The target was a Vps5 domain-containing protein from Toxocara canis, or possibly one domain of it: MGDMEQMLNPLLRAVETIASYRRELSTNSRSFSKALSMLASCEENTALARALSHLTEAHENVAQQYAIQAERDTALLTELINEQLHIILTLKELFFERVKVWQNWQAAQQSLSKKKELKARYELAGRADRANQAKDEVTNVRVFASFWFYFIHL

The starting design was a 93-residue minibinder: GLSPGGLERELERARRRRKATRRYLKGYAERIKEGKALIDRAYAVYKEMNALGDSPEDRRRKARLEREFMDLLRQLPQIKEDQRRSEREYAAQ

Predicted starting complex, target first:
Amino acid sequence: MGDMEQMLNPLLRAVETIASYRRELSTNSRSFSKALSMLASCEENTALARALSHLTEAHENVAQQYAIQAERDTALLTELINEQLHIILTLKELFFERVKVWQNWQAAQQSLSKKKELKARYELAGRADRANQAKDEVTNVRVFASFWFYFIHL
Amino acid sequence: GLSPGGLERELERARRRRKATRRYLKGYAERIKEGKALIDRAYAVYKEMNALGDSPEDRRRKARLEREFMDLLRQLPQIKEDQRRSEREYAAQ
């Protein structure tokens, strides 16, 4: 679980780096389109000037669509990665809470075992008063152990 | 495979599934914490009852604590049923 989180953070940083490169590509594409437009305005051949103007317009449209799509894809990837990180963090919380319940159940079982041993010692010593008191304690600890057991398989 | 519209619908469906998963797991963790708190409180009530004597005032306090203890025990099955209902609702998605 921790290893997956450690891998997702570098992936998120890589996505942000790619977004930076895409913004640079868009900027360079606009510079190129500007140069094409200047060339078209300087061309005396009417057919060639018209062709260069059409190419300029097409390249600007393509550059704009690349920029829009790149931003959309980056946002979607970032959202997916962040959602996965949140699920992993929630799973870690759930695991931690289940471990706490298991630990409490183990402590209750150890307490139960100790109380049963105490009861048996009083019975062997002929201490019926203490044995009956220990019997009540065994019963009560068993009840609390059953509460924790009830939650282990929640 | 997928058209642009089909891809968009698949991405939205996956997003909804991940949100549902996160909500389910969060609720599960909260219900475990709630159950732990109930057990801890029940144990504290039990210890207080055992520390009281036999005076008339102590007997009245024991009766009140016993009612609280039984109410706490009644709440534990409700938490488990809530979790099981949440599991069924999540599995249906």
């Amino acid at each position: 679980m921790g290893d997956m989180e450690q891998m997702l953070n570098p992936l998120l940083r890589a996505v942000e780096t790619i977004a930076s490169y895409r913004r640079e590509l868009s900027t360079n594409s606009r510079s190129f389109s500007k140069a094409l437009s200047m060339l078209a305005s300087c061309e005396e051949n009417t057919a060639l000037a018209r062709a260069l103007s059409h190419l300029t317009e097409a390249h600007e449209n393509v550059a704009q669509q690349y920029a829009i799509q790149a931003e959309r894809d980056t946002a979607l990837l970032t959202e997916l990665i962040n959602e996965q990180l949140h699920i992993i963090l929630t799973l870690k919380e759930l695991f931690f809470e289940r471990v706490k319940v298991w630990q409490n159940w183990q402590a209750a079982q150890q307490s139960l075992s100790k109380k049963k041993e105490l009861k048996a010692r009083y019975e062997l010593a002929g201490r019926a008063d203490r044995a009956n008191q220990a019997k009540d304690e065994v019963t009560n600890v068993r009840v609390f152990a059953s509460f924790w057991f009830y939650f282990i398989h929640l | 495979g997928l058209s642009p519209g089909g891809l968009e619908r698949e991405l939205e469906r996956a997003r909804r599934r991940r949100k549902a998963t996160r909500r389910y797991l969060k609720g599960y963790a909260e219900r475990i914490k709630e159950g732990k708190a109930l057990i801890d409180r029940a144990y504290a009530v039990y210890k207080e009852m055992n520390a009281l004597g036999d005076s008339p005032e102590d007997r009245r306090r024991k009766a009140r604590l016993e009612r609280e203890f039984m109410d706490l025990l009644r709440q534990l099955p409700q938490i488990k049923e809530d979790q099981r209902r949440s599991e069924r609702e999540y599995a249906a998605q």

The site was almost entirely helical. The binder's first helix ran from the target's Arg72 and Glu79, past a nonpolar strip (Leu80, Ile87, Leu91, Leu94) bordered by Glu93 and Glu97, to an aromatic cluster around Phe144, Phe147 and Trp148. Its second helix met the target's Phe144, Phe147, Tyr150, Phe151 and Leu154.

All structures, and all judgments of whether binding rose, fell or held, were computed rather than measured. Each variant was compared with the reference, the best design up to that point.

## Variant 1: Y46H

Y46H, in the first helix, was computed to be favorable and became the reference. The smaller histidine still rested against the target's Asn140 and Phe144, though without the tyrosine's hydrogen bond to Asn140. Nearby, the binder's Ala42 reached Phe144 and its Tyr43 formed a hydrogen bond to Trp148, so a smaller ring may have let its neighbors settle more closely.

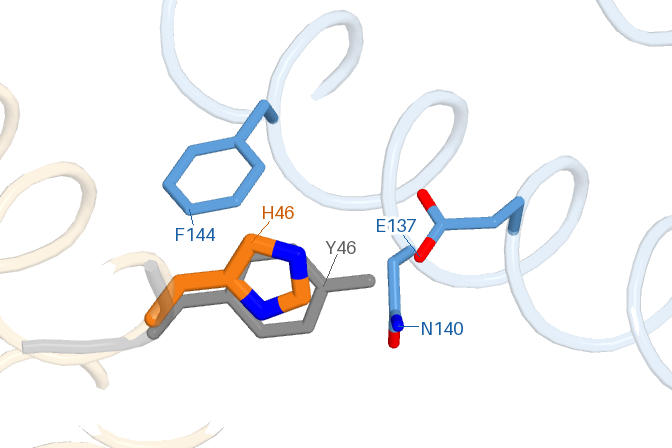
Y46H beside the target's Glu137, Asn140 and Phe144, with the old side chain gray, the new one orange and target residues blue. The close-ups each come from a single predicted structure, whose polar contacts are dashed; a bond that most other predictions lack is treated as absent in the text.

## Variant 2: A29L and P77A

With A29L and P77A, the design was expected to be a stronger binder, and both were carried forward. Leu29 kept alanine's contacts with the target's Glu93 and Leu94 and extended to Glu97, plausibly covering the nonpolar stems of both glutamates. In the second helix, Pro77 had only grazed the target's Tyr150, and Ala77 made no lasting contact. Alanine suits a helix better than proline, however, so either substitution could have contributed.

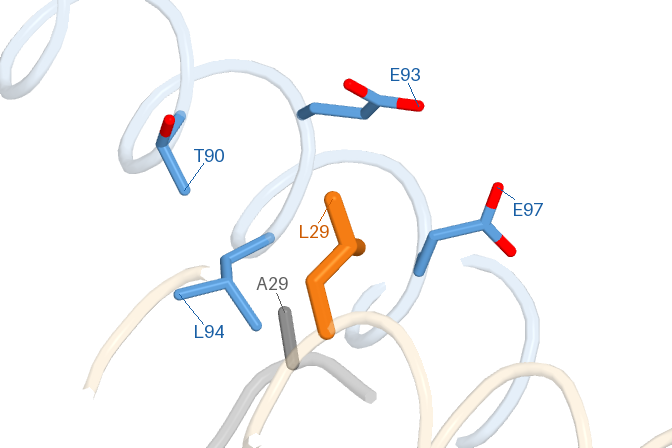
A29L with the target's Thr90, Glu93, Leu94 and Glu97.

## Variant 3: E8D and L29P

The pairing of E8D and L29P was far inferior by the score and was dropped. No reliable bound arrangement emerged. In the reference, Glu8 had formed a salt bridge with the target's Arg72, and Leu29 had lain against Glu93, Leu94 and Glu97. Proline cannot donate a backbone hydrogen bond, so disruption in the middle of the binding helix was the likelier cause, although it was not tested alone.

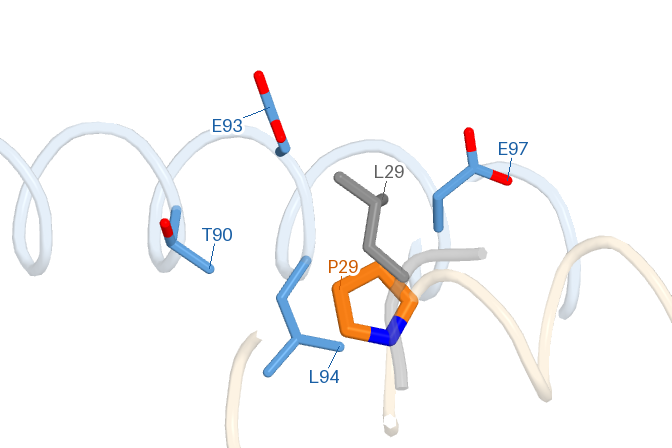
L29P with the target's Thr90, Glu93, Leu94 and Glu97.

## Variant 4: E8T and K36R

E8T with K36R ranked about level with the reference, which stayed in place. Thr8 gave up the salt bridge to the target's Arg72 and made a hydrogen bond to Asp73. Arg36 behaved much like lysine, pairing with the target's Glu97, touching Val101 and Trp148, and remaining near the like charge of Lys100. Either long, positive side chain appeared to serve.

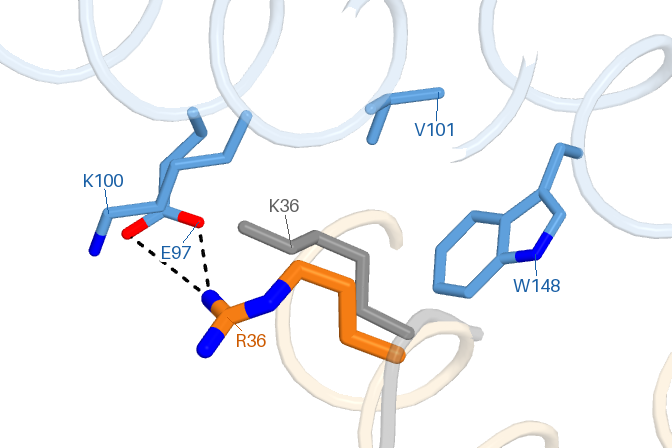
K36R among the target's Glu97, Lys100, Val101 and Trp148.

## Variant 5: L25R and I39V

L25R and I39V together were computed to be neutral and were not kept. Arg25 held on to the target's Thr90 and Leu94, lost Leu91 and gained a salt bridge with Glu93. Ile39 had nestled among the target's Phe147, Trp148 and Phe151, whereas the shorter valine met only Phe144. The binder also shifted on the target, so gains and losses may have canceled.

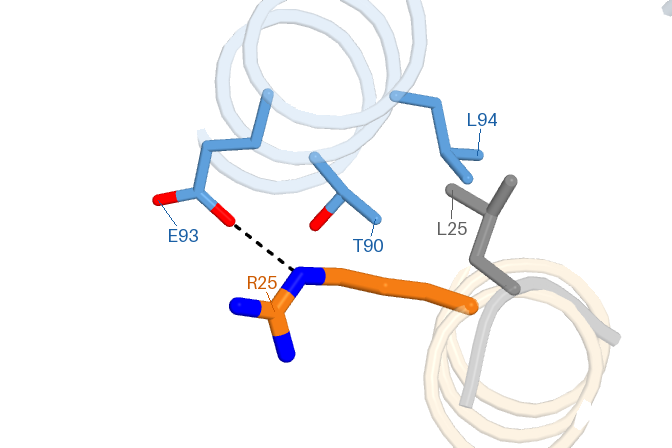
L25R near the target's Thr90, Glu93 and Leu94, with the old binder superimposed on the new pose.

## Variant 6: L29A and K33H

A variant carrying L29A and K33H was expected to be a much weaker binder and was discarded. Ala29 touched only the target's Leu94, and His33 lost lysine's salt bridge to Glu93 while hardly reaching Glu97. Both substitutions thus withdrew from the same pair of glutamates. This suggested that the patch needed long side chains, without showing which loss mattered more.

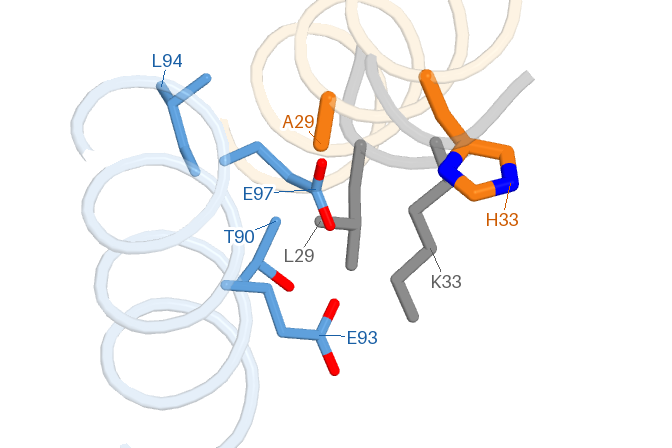
L29A and K33H with the target's Thr90, Glu93, Leu94 and Glu97.

## Variant 7: E8G and L76F

The ranking hardly moved with E8G and L76F, and the reference stood. Gly8 had no side chain to pair with the target's Arg72. In the second helix, Phe76 retained leucine's contacts with the target's Phe147 and Phe151 and added Tyr150. The aromatic cluster seemed to have room for another ring, though the pair brought no net benefit.

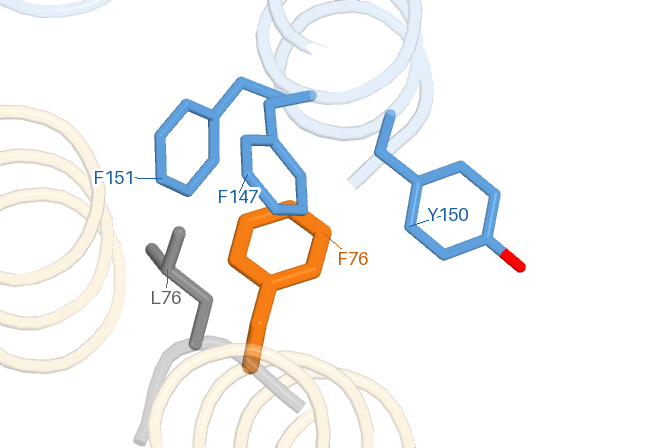
L76F against the target's Phe147, Tyr150 and Phe151.

## Variant 8: R22Y and Y43I

R22Y plus Y43I was equivalent to the reference by the score and was set aside. Tyr22 lay on the target's His86 and Ile87, as arginine had, but could not form its salt bridge to Glu83. The binder's Arg18 took up that pairing, perhaps compensating. Ile43 preserved the contacts with the target's Phe144 and Trp148 without the hydrogen bond to the latter.

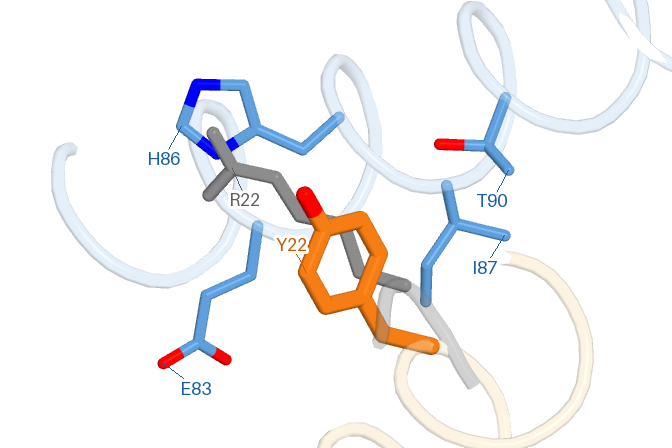
R22Y beside the target's Glu83, His86, Ile87 and Thr90.

## Variant 9: Y43H

On its own, Y43H was expected neither to help nor to hurt, and it was not adopted. Histidine stayed on the target's Phe144 but lost both the packing and the hydrogen bond with Trp148. This single substitution indicated that the binder's Tyr43 did not need those interactions to maintain the predicted binding.

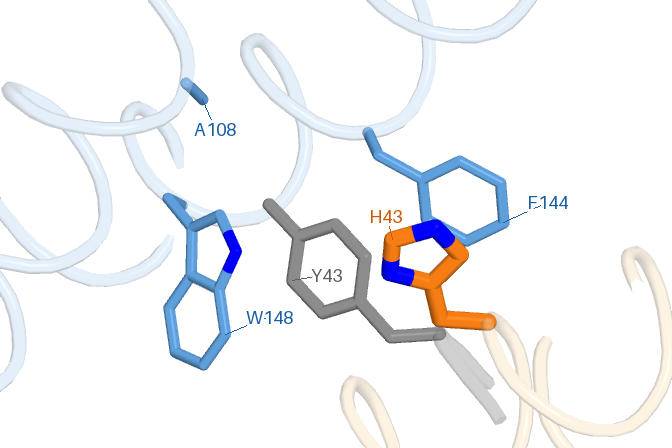
Y43H with the target's Ala108, Phe144 and Trp148.

## Variant 10: P4L and R18K

P4L and R18K left predicted binding essentially unchanged, so the reference remained. Position 4 lay at the fringe, where proline had brushed the target's Gln69 and leucine found no regular partner. Lys18 reproduced arginine's contacts with the target's Leu80, Glu83 and Ile87 and its hydrogen bond to Gln84, as suited another long chain with a polar tip.

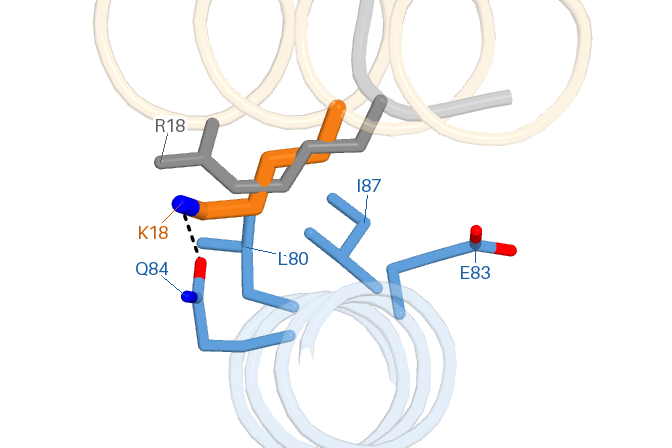
R18K with the target's Leu80, Glu83, Gln84 and Ile87.

## Variant 11: L11K and D40S

Combining L11K with D40S was computed to make little difference, and neither was retained. Lys11 abandoned leucine's nonpolar contact with the target's Leu76, another hint that the start of the first helix contributed little. Ser40, like the aspartate before it, only skimmed the target's Trp148, so one small polar residue had simply replaced another.

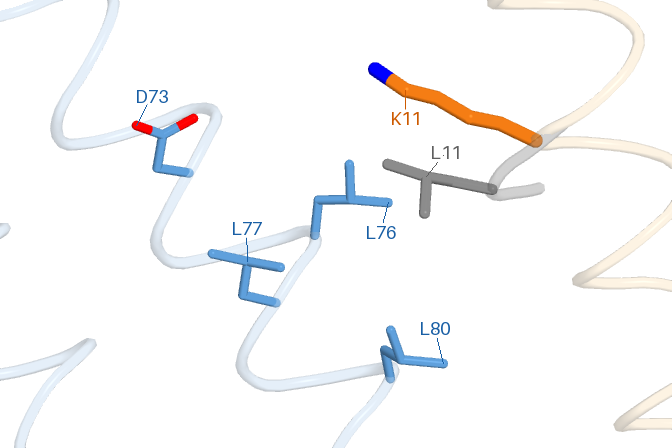
L11K near the target's Asp73, Leu76, Leu77 and Leu80.

## Variant 12: L25H and H46I

The variant with L25H and H46I ranked lower and was rejected. His25 remained on the target's Leu91 and Leu94 but lost Thr90, and it gained no salt bridge as Arg25 had. Ile46 touched only the target's Asn140, giving up Phe144 and the hydrogen bond that histidine made to Glu137 in this reference. Either substitution could have accounted for the decline.

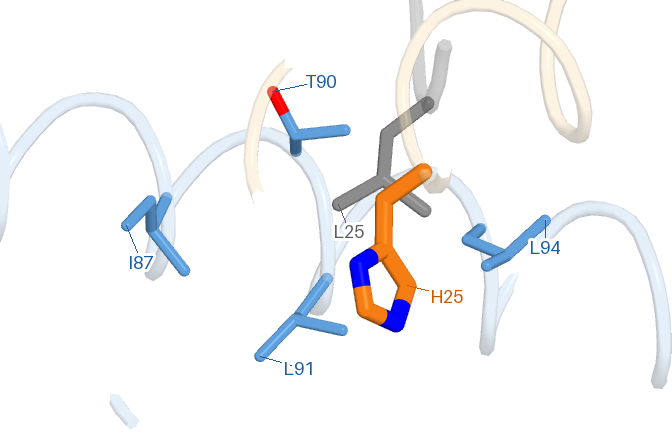
L25H with the target's Ile87, Thr90, Leu91 and Leu94.

## Variant 13: E8N and Y43H

E8N with Y43H ranked alongside the reference and did not replace it. The neutral Asn8 lost the salt bridge and scarcely met the target's Arg72 and Leu76, while His43 again touched only Phe144. Because Y43H alone had been neutral, this was good evidence that the salt bridge from the binder's Glu8 was dispensable.

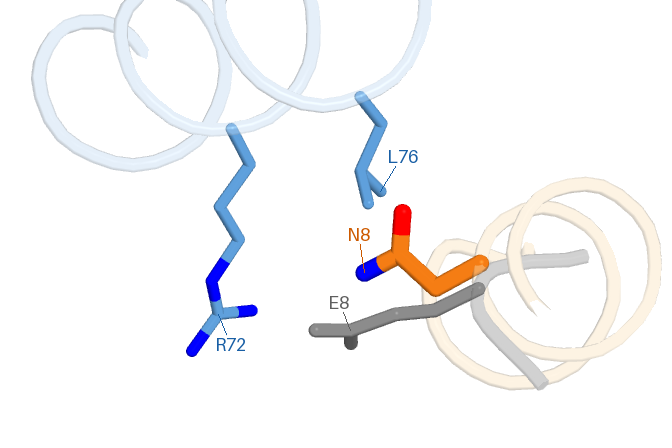
E8N beside the target's Arg72 and Leu76.

## Variant 14: R18V and A42H

Together, R18V and A42H were computed to be unfavorable and went no further. Val18 still touched the target's Leu80, Glu83, Gln84 and Ile87, but could not hydrogen-bond to Gln84. His42 added the target's Phe147 to alanine's contact with Phe144, while its neighbor Tyr43 came away from Trp148. The loss of a polar tip at 18 and crowding at 42 were both plausible causes.

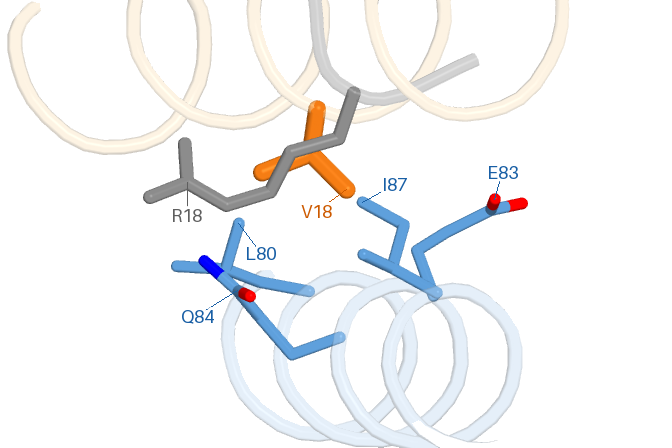
R18V with the target's Leu80, Glu83, Gln84 and Ile87.

## Variant 15: K33L and Y43L

K33L and Y43L were expected to hurt as a pair, and the reference was retained. Leu33 still lay against the target's Glu97 but had no charge to offer Glu93. Leu43 kept Phe144 and lost Trp148, just as the harmless His43 had. Suspicion therefore fell mainly on the loss of the binder's Lys33, though no variant isolated it.

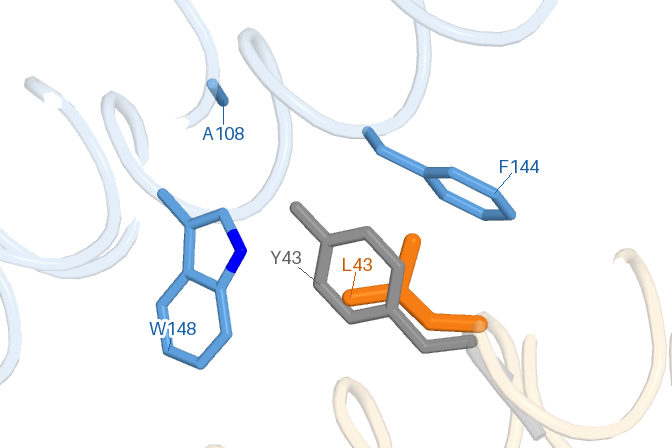
Y43L with the target's Ala108, Phe144 and Trp148.

## Variant 16: R18Q and Y43R

By the score, R18Q with Y43R was on a par with the reference, and it was not pursued. Gln18 preserved arginine's packing and the hydrogen bond to the target's Gln84, adding another to the backbone of Leu80. A positive charge thus seemed unnecessary there. Arg43 left the target's Trp148 and made only glancing contact with Phe144, underlining that position's tolerance.

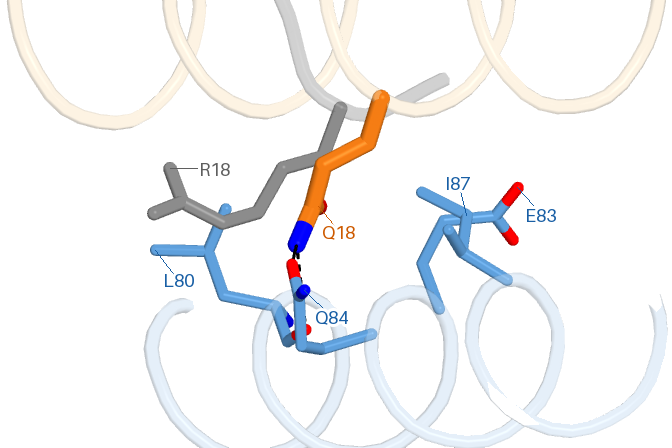
R18Q with the target's Leu80, Glu83, Gln84 and Ile87.

## Variant 17: T21M

T21M was computed to have no appreciable effect and was not carried forward. Threonine and methionine both rested on the target's Ile87. The longer, more nonpolar side chain found no additional partner, which probably explained why it added nothing.

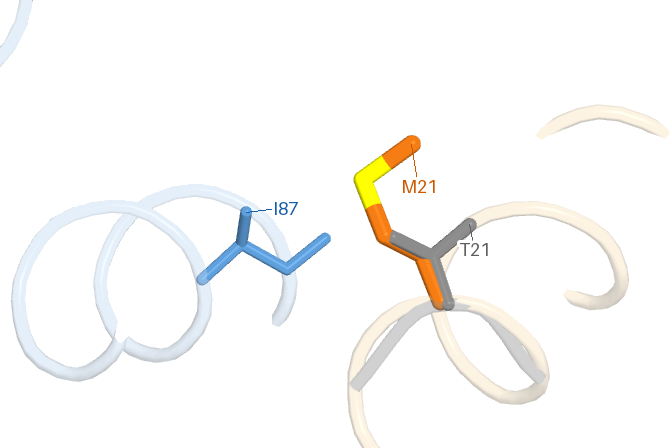
T21M against the target's Ile87.

## Variant 18: D40F and H46F

D40F with H46F was superior by the score and became the reference. Where aspartate had hardly reached the target's Trp148, Phe40 lay against both Phe144 and Trp148, supplying a nonpolar partner for their rings. Phe46 gave up the target's Glu137 and Phe144 and settled against Thr139, Asn140 and Val143. Broader nonpolar coverage probably outweighed the lost hydrogen bonds, including that of the binder's Tyr43, but the two contributions could not be separated.

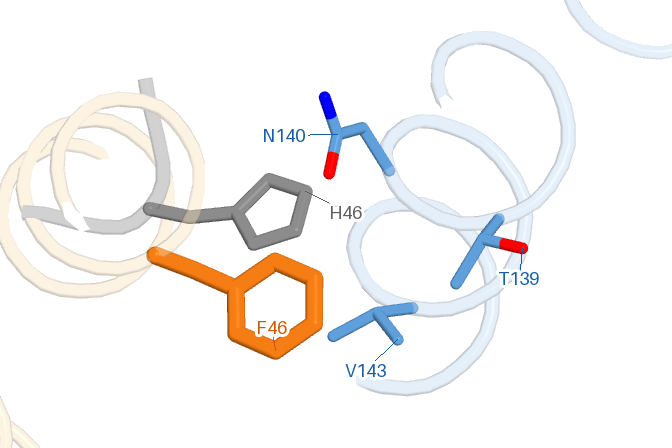
H46F with the target's Thr139, Asn140 and Val143, the old binder superimposed on the new pose.

## The resulting design

The best design overall carried A29L, D40F, Y46F and P77A: GLSPGGLERELERARRRRKATRRYLKGYLERIKEGKALIFRAYAVFKEMNALGDSPEDRRRKARLEREFMDLLRQLAQIKEDQRRSEREYAAQ

It ranked far higher than the starting design, and its interface was predicted with confidence.

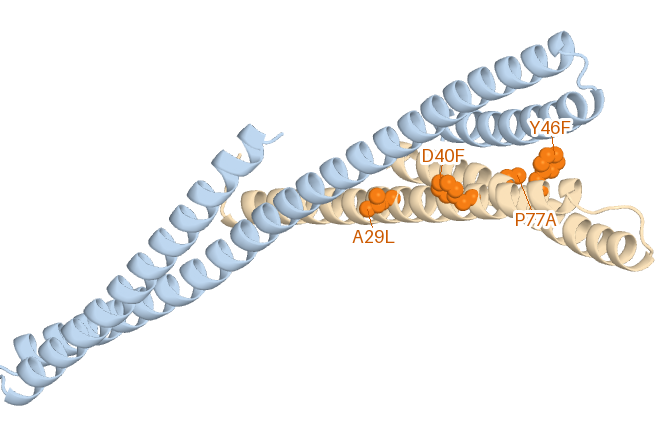
The final complex, with the target pale blue, the binder pale orange and side chains that differ from the start as orange spheres.

The predictions favored an unbroken first helix with long side chains at its center: leucine at 29 over the target's Glu93, Leu94 and Glu97, and lysine at 33 beside it. Lys33 touched Glu97 in the final model without its earlier salt bridge, so its reach may have mattered along with its charge. Position 36 accepted lysine or arginine opposite Glu97, and position 18 suited a long, polar-tipped residue that could reach Gln84. The binder's Leu25 and Tyr28 continued the nonpolar face, with Tyr28 also hydrogen-bonding to the target's Arg98 and the backbone of Leu154.

Around the target's aromatic cluster, the predictions favored phenylalanines at 40 and 46 together, alongside Ile39 and the second helix's Phe69, Leu73, Leu76 and Ile79. Binder positions 4, 8, 11, 21 and 43 were comparatively forgiving. The changes to avoid, each seen only in a pair, were chiefly proline or a return to alanine at 29 and the loss of Lys33, followed by histidine at 25 or 42, valine at 18 and isoleucine at 46.